Target, the SnoaL-like domain from Nocardia: MHTNRPSHSDATSTHDSVHRHATVAVPHVGPQPARRLSGAIRRAALTGTFALLAAAATACTAGGGAAPMDSVRDDEAEISRLVTRLGVALDEHDFQALPQLFTPEATATTPGGTAVGRDKVIAQATRNHTDFPNLQHIVSGVLVDVNGDRAEVRANLVGYFGRADDPEPVRRIGGVYRFGAVRTEDGWRFDALTVRQVWRIERETAA

Starting nanobody, numbered sequentially along the chain: DVQLVESGGGLVQPGGSLRLSCAASESIAGIIFLAWYRQGPGEQRELVAVINIDRNTGYADSVKGRFTISRDNAKNMVYLLMSNLRPEDTAVYYCNRGSGGPWGQGTQVTVSS

Computed backbone of the complex, before any changes:
């Protein structure tokens, strides 16, 4: 009896060749040198200066004359932006942006362990992401609960981790983010972060 | 708001052990992070140990391997088991949910020969 199993469905549906003719253009968004718009920019700036002064007076009358009508809503928005900024910093390997998201005594728990203190939180994030040039943190279902100068955050996370030599992710993670946040002199900062892994798919590296 | 009351401090010899307790006035089951802090004479308060809602733990380097934090959600208690105590561990110990206040009275631990 031969255990040699020909699988036509596997062969036809899962041919794991390089993405055929990756001609779908996401335009190369390399560093854009400034176009030669200096003349137009200068004239627009002068016109904008006068309009800006008029707009500023209008904005002061409409917006500047009223304090935020719902400071809890403003806090929720600021804290939600922290969650977004975390994902962006990780995906873009901008680890130097991370210290401004956390308090000095912040902690972070991931499946790989718990970091205690901001410097160790950043070191852990760097270790967990440096070797994956292709990263995508998809965050949704963000709930923010503000209570005075503290807040708690819950969000869903789906993470994709890819190697440079393979267009498919080698790791996919589904989890729940939970954050603690505190109001500081410089705004809201995370003082605690945990990721509870709900599912994980690890692919054997393609040859 | 949950109140956290520390107890179990005392005078102990170097190399000794002590268990600190933190009693909560309400359920702690939903609290994401519970932590022990300490403050020595003339020092800033520092984080000692943390336990999250999933019971993952973390420790300051100065206490790692000597201290154990735990939580008992059914009894609304947080514990800090301290072993191999050193004079440098002398401090008032505080239990809290994160780095913000309010802070309780704390419990004094004095390690002295």

All structures and changes in binding described here were computed, and none was measured.

## Design 1

The first substitution was F to M at position 33, in CDR1 of the starting nanobody. That template could not be placed reliably on the target, so F33 had no assignable contacts. The design was predicted to bind worse and was set aside. Its placement was also uncertain, leaving the result unexplained.

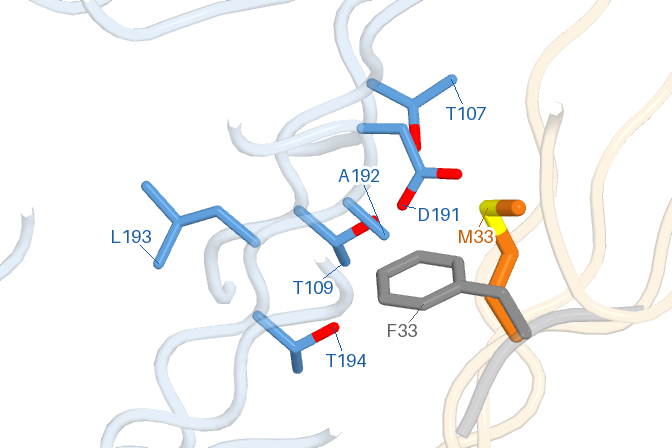
F to M at position 33, with the old side chain in gray, the new one in orange and target T107, T109 and D191 to T194 in blue. Only one of the repeated predictions is pictured each time, with dashes for its possible hydrogen bonds; the discussion ignores those that don't recur across predictions.

## Design 2

The starting sequence next received D to Y at position 54, in CDR2, where the aspartate had no defined partners. Predicted affinity was far higher, and this design became the template. In the now well-defined complex, binder Y54 hydrogen-bonded to target R178 and lay against R178, T194 and R196. Tyrosine probably suited this patch because its ring can rest along arginine side chains while its hydroxyl remains available for bonding.

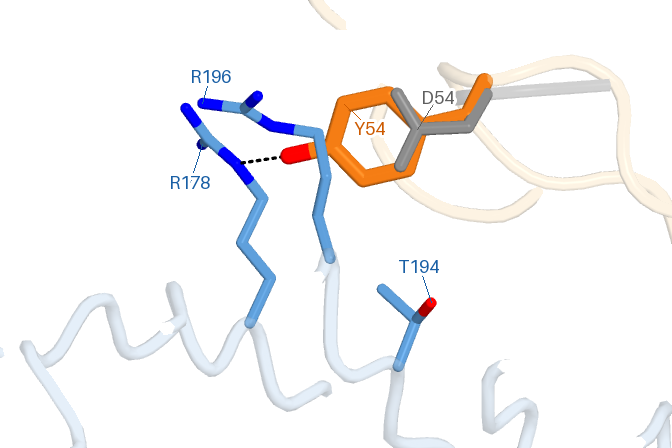
D to Y at position 54, with target R178, T194 and R196.

## Design 3

Y to H at position 54 replaced the ring that contacted target R178, T194 and R196 with a smaller, more polar one. The design was expected to be a much weaker binder, and Y54 was retained. No reliable binding mode remained, suggesting that histidine could not reproduce the reach or contact surface of tyrosine.

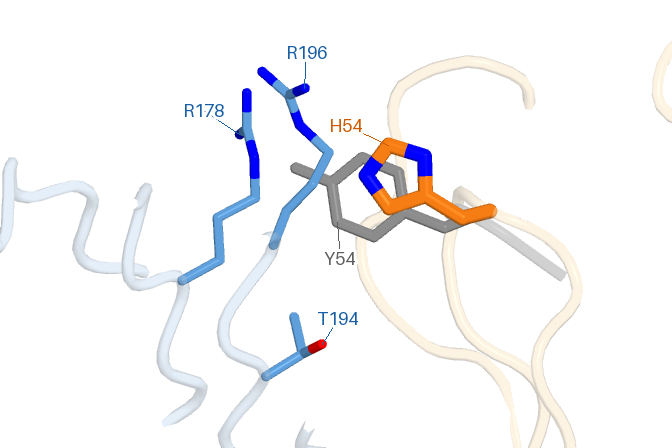
Y to H at position 54, laid onto the template's pose beside target R178, T194 and R196.

## Design 4

G to S at position 58 added a small polar side chain to a CDR2 residue that only grazed target T114 and V116. This was predicted to be strongly deleterious and was not kept. The complex became poorly defined, possibly because the site lacked room for a side chain or required a backbone conformation favored by glycine.

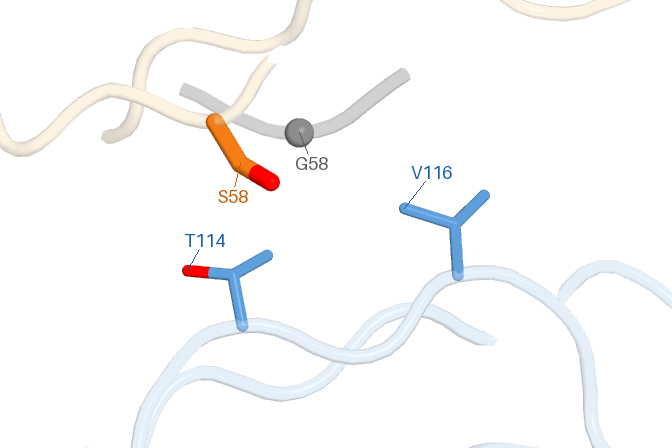
G to S at position 58, with target T114 and V116.

## Design 5

In CDR3, G to A at position 100 altered a residue in marginal contact with target V182 and D191. The design was predicted to bind better and replaced the template. Binder A100 rested against target V182, and the neighboring binder S99 gained packing against target D191. Elsewhere, binder I32 lost contact with target E152, and binder K64 approached the like-charged target K120. A small hydrophobic contact between the added methyl group and the valine plausibly supplied the benefit.

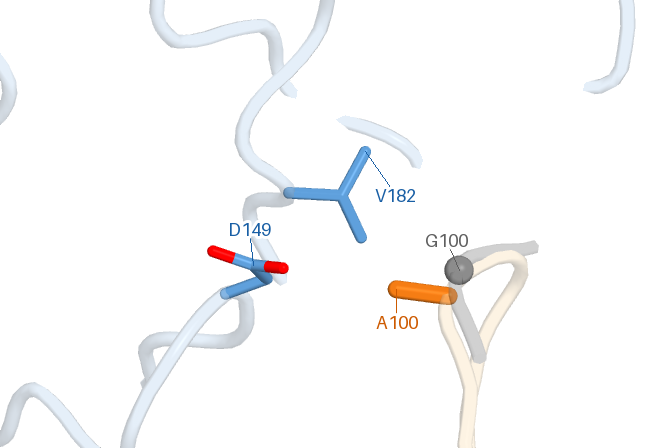
G to A at position 100, with target D149 and V182.

## Design 6

G to I at position 58 placed a branched hydrophobic residue where glycine had skimmed target T114 and V116. Predicted affinity was far lower, so the template was unchanged. The binder could no longer be positioned with confidence. Together with the serine result, this pointed to a constraint on space or backbone geometry more than on polarity.

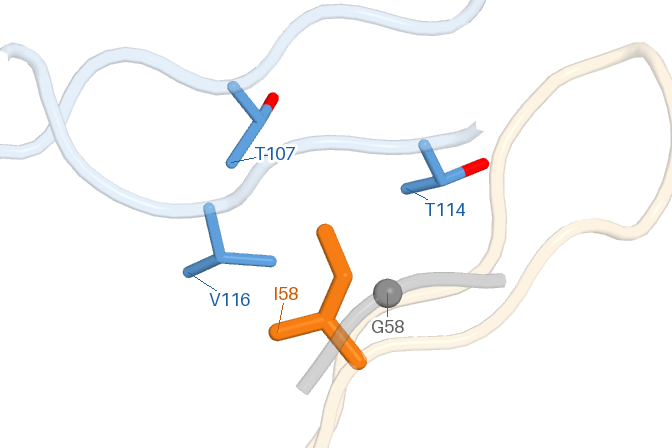
G to I at position 58, with target T107, T114 and V116.

## Design 7

V to N at position 50 exchanged a CDR2 side chain that sat against target T107 for an amide of similar size. The substitution was expected to hurt severely and was discarded. Its contacts could not be assigned, but enclosing a polar group where valine had made a nonpolar contact may have been costly.

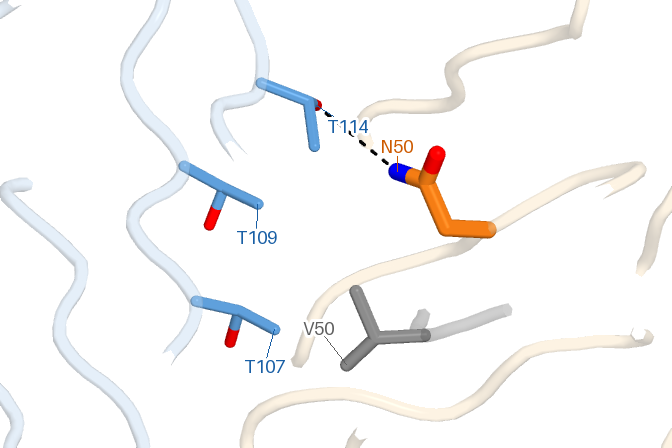
V to N at position 50, with target T107, T109 and T114.

## Design 8

S to A at position 99 removed a hydroxyl from CDR3. The serine had lain against target D191, with both side-chain and backbone hydrogen bonding. The design was expected to be a weaker binder, and S99 was kept. At this position only the backbone bond survived. Losing the hydroxyl-to-carboxylate bond apparently outweighed new contacts from binder I32, Y54 and G101 to target E152, R178 and R150, respectively.

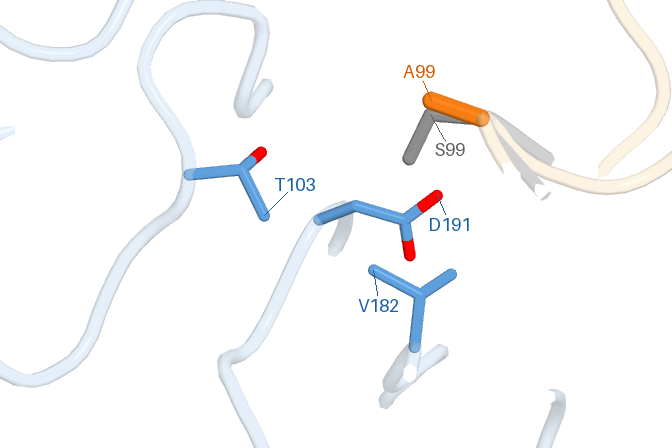
S to A at position 99, with target T103, V182 and D191.

## Design 9

F to A at position 33 removed a CDR1 ring that covered two target strand segments, R178 to G180 and A192 to T194. The design was predicted to bind much worse and was dropped. Binder A33 made only faint contact with target A192, and binder S99 lost its side-chain bond to target D191, although binder N52 gained a bond to target T109. The ring had probably filled the space over target G180, which a methyl group could not do.

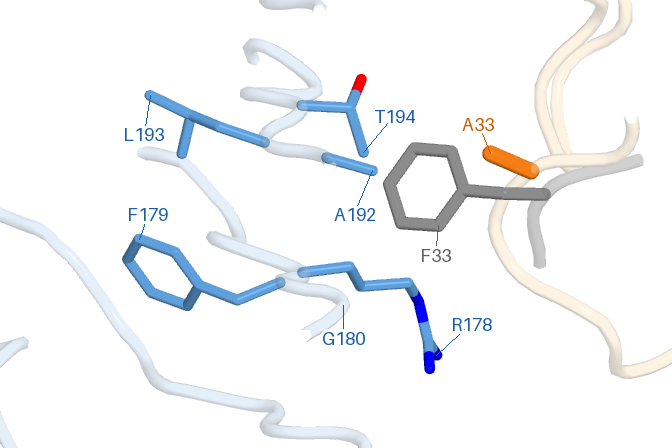
F to A at position 33, with target R178 to G180 and A192 to T194.

## Design 10

F to W at position 33 enlarged the ring lying across those same strands. The substitution was predicted to be highly deleterious, and F33 stayed. Binder W33 preserved most of the packing and formed a hydrogen bond to target T194, so the contacts did not explain the result. The bulkier indole may have fitted only with strain.

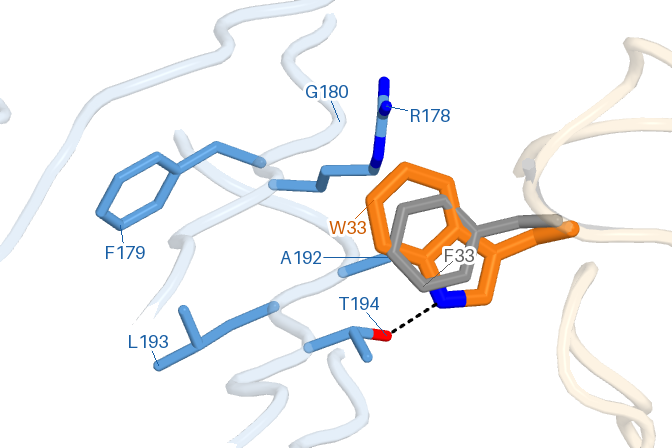
F to W at position 33, with target R178 to G180 and A192 to T194.

## Design 11

Y to R at position 59 introduced a charge at a CDR2 site that lightly touched target V116. It was predicted to be roughly neutral and was not carried forward. Binder R59 made similarly slight contact, and although some contacts shifted elsewhere, this side chain appeared peripheral to the interface.

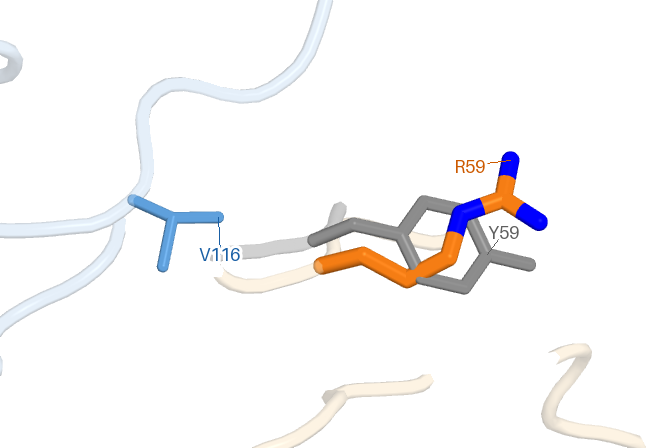
Y to R at position 59, with target V116.

## Design 12

Y to G at position 54 deleted the side chain that hydrogen-bonded to target R178 and leaned on T194 and R196. Predicted affinity was much lower, and the tyrosine remained in the template. As with aspartate and histidine, no dependable complex emerged, consistent with binder Y54 acting as an anchor.

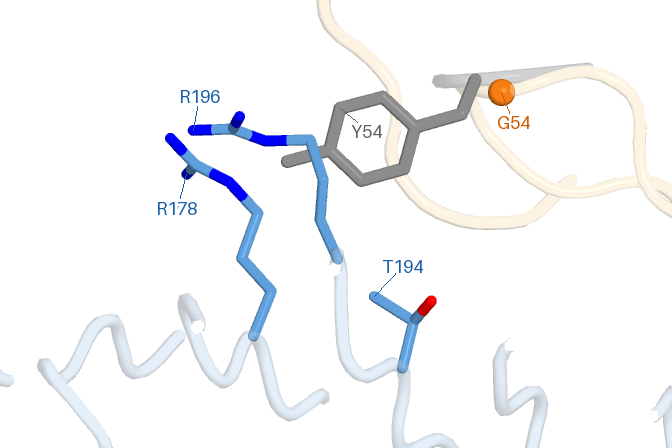
Y to G at position 54, with target R178, T194 and R196.

## Design 13

I to F at position 32 put an aromatic ring into CDR1 where isoleucine had contacted target R178. The substitution was predicted to be beneficial and entered the template. Binder F32 spread across target E152, V153, R154 and R178 and made a backbone hydrogen bond to E152. Binder N96 and A100 gained hydrogen bonds to target R150, while binder K64 was no longer near target K120 and binder S99 packed less against target D191. The flat ring likely covered the aliphatic stems of the charged target residues more fully.

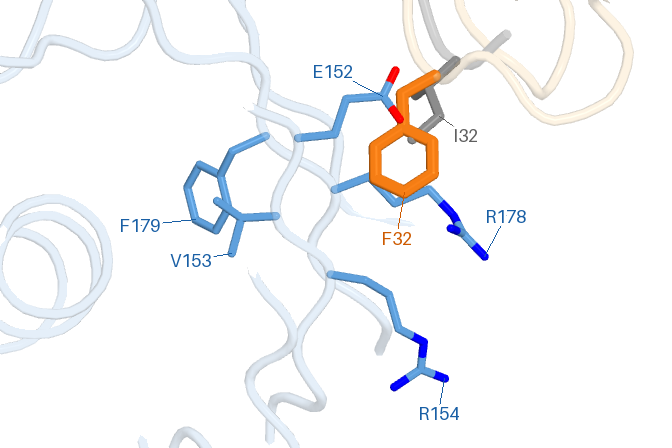
I to F at position 32, with target E152, V153, R154, R178 and F179.

## Design 14

A to Y at position 100 enlarged a residue that touched target V182 and made a backbone hydrogen bond to target R150. This was expected to hurt, and A100 was retained. Binder Y100 kept both interactions and also reached target T184, while like-charge pairings elsewhere disappeared. These contacts did not account for the predicted loss, though the site may accommodate a small side chain more easily.

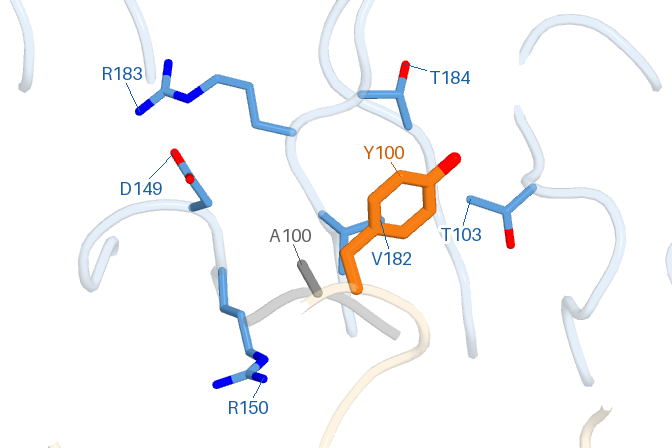
A to Y at position 100, with target residues including R150, V182 and T184.

## Design 15

G to S at position 58 was tested again in the updated template, where glycine still brushed target T114 and V116. The design was predicted to bind far worse and was not adopted. Its placement again became uncertain, suggesting that the added contacts elsewhere had not relaxed the preference for glycine.

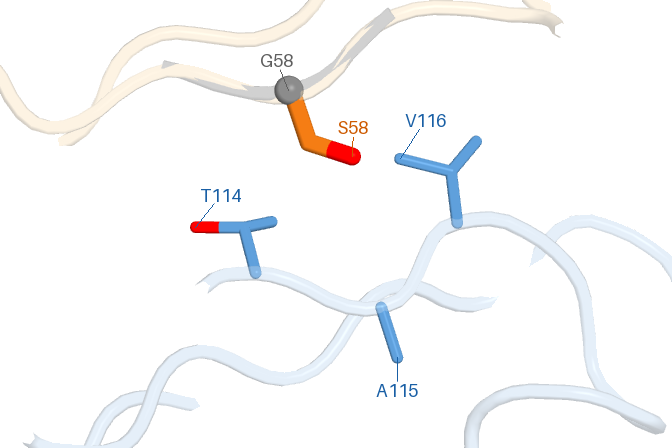
G to S at position 58, laid onto the template's pose beside target T114, A115 and V116.

## Final design and target preferences

Design 13 was the best overall, with far higher predicted affinity than the starting nanobody and a confidently modelled interface. It combined I to F at position 32, D to Y at position 54 and G to A at position 100.

Final sequence: DVQLVESGGGLVQPGGSLRLSCAASESIAGIFFLAWYRQGPGEQRELVAVINIYRNTGYADSVKGRFTISRDNAKNMVYLLMSNLRPEDTAVYYCNRGSAGPWGQGTQVTVSS

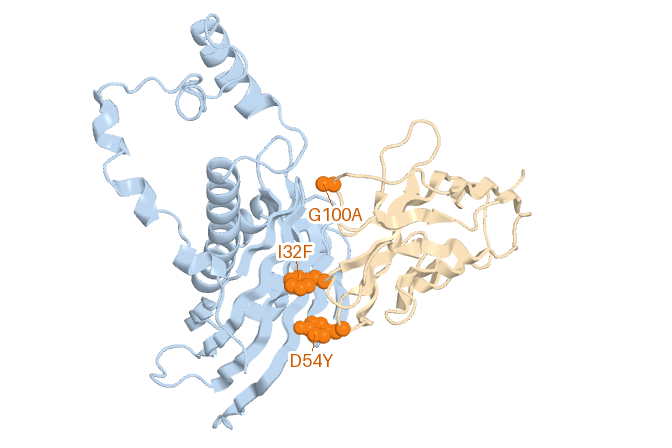
The final complex, with the target in pale blue, the binder in pale orange and the substituted side chains as orange spheres.

The predictions favored aromatic binder residues laid across the target's strands: Y54 against R178, T194 and R196, F33 over the patch around G180, and F32 across E152 to R154. Supporting these were a nonpolar V50 against target T107, the S99 hydroxyl bonded to target D191, and a compact A100 against target V182. The model also contained salt bridges from binder D61 and R97 to target K120 and E152, respectively, although neither was probed by substitution.

On the binder, the predictions disfavored shrinking or enlarging F33, replacing Y54 with smaller residues, placing an amide at position 50, removing the hydroxyl at position 99 and adding a large ring at position 100. Sparse contact did not imply freedom to substitute: position 59 tolerated arginine, whereas the adjacent position 58 strongly favored glycine over both serine and isoleucine.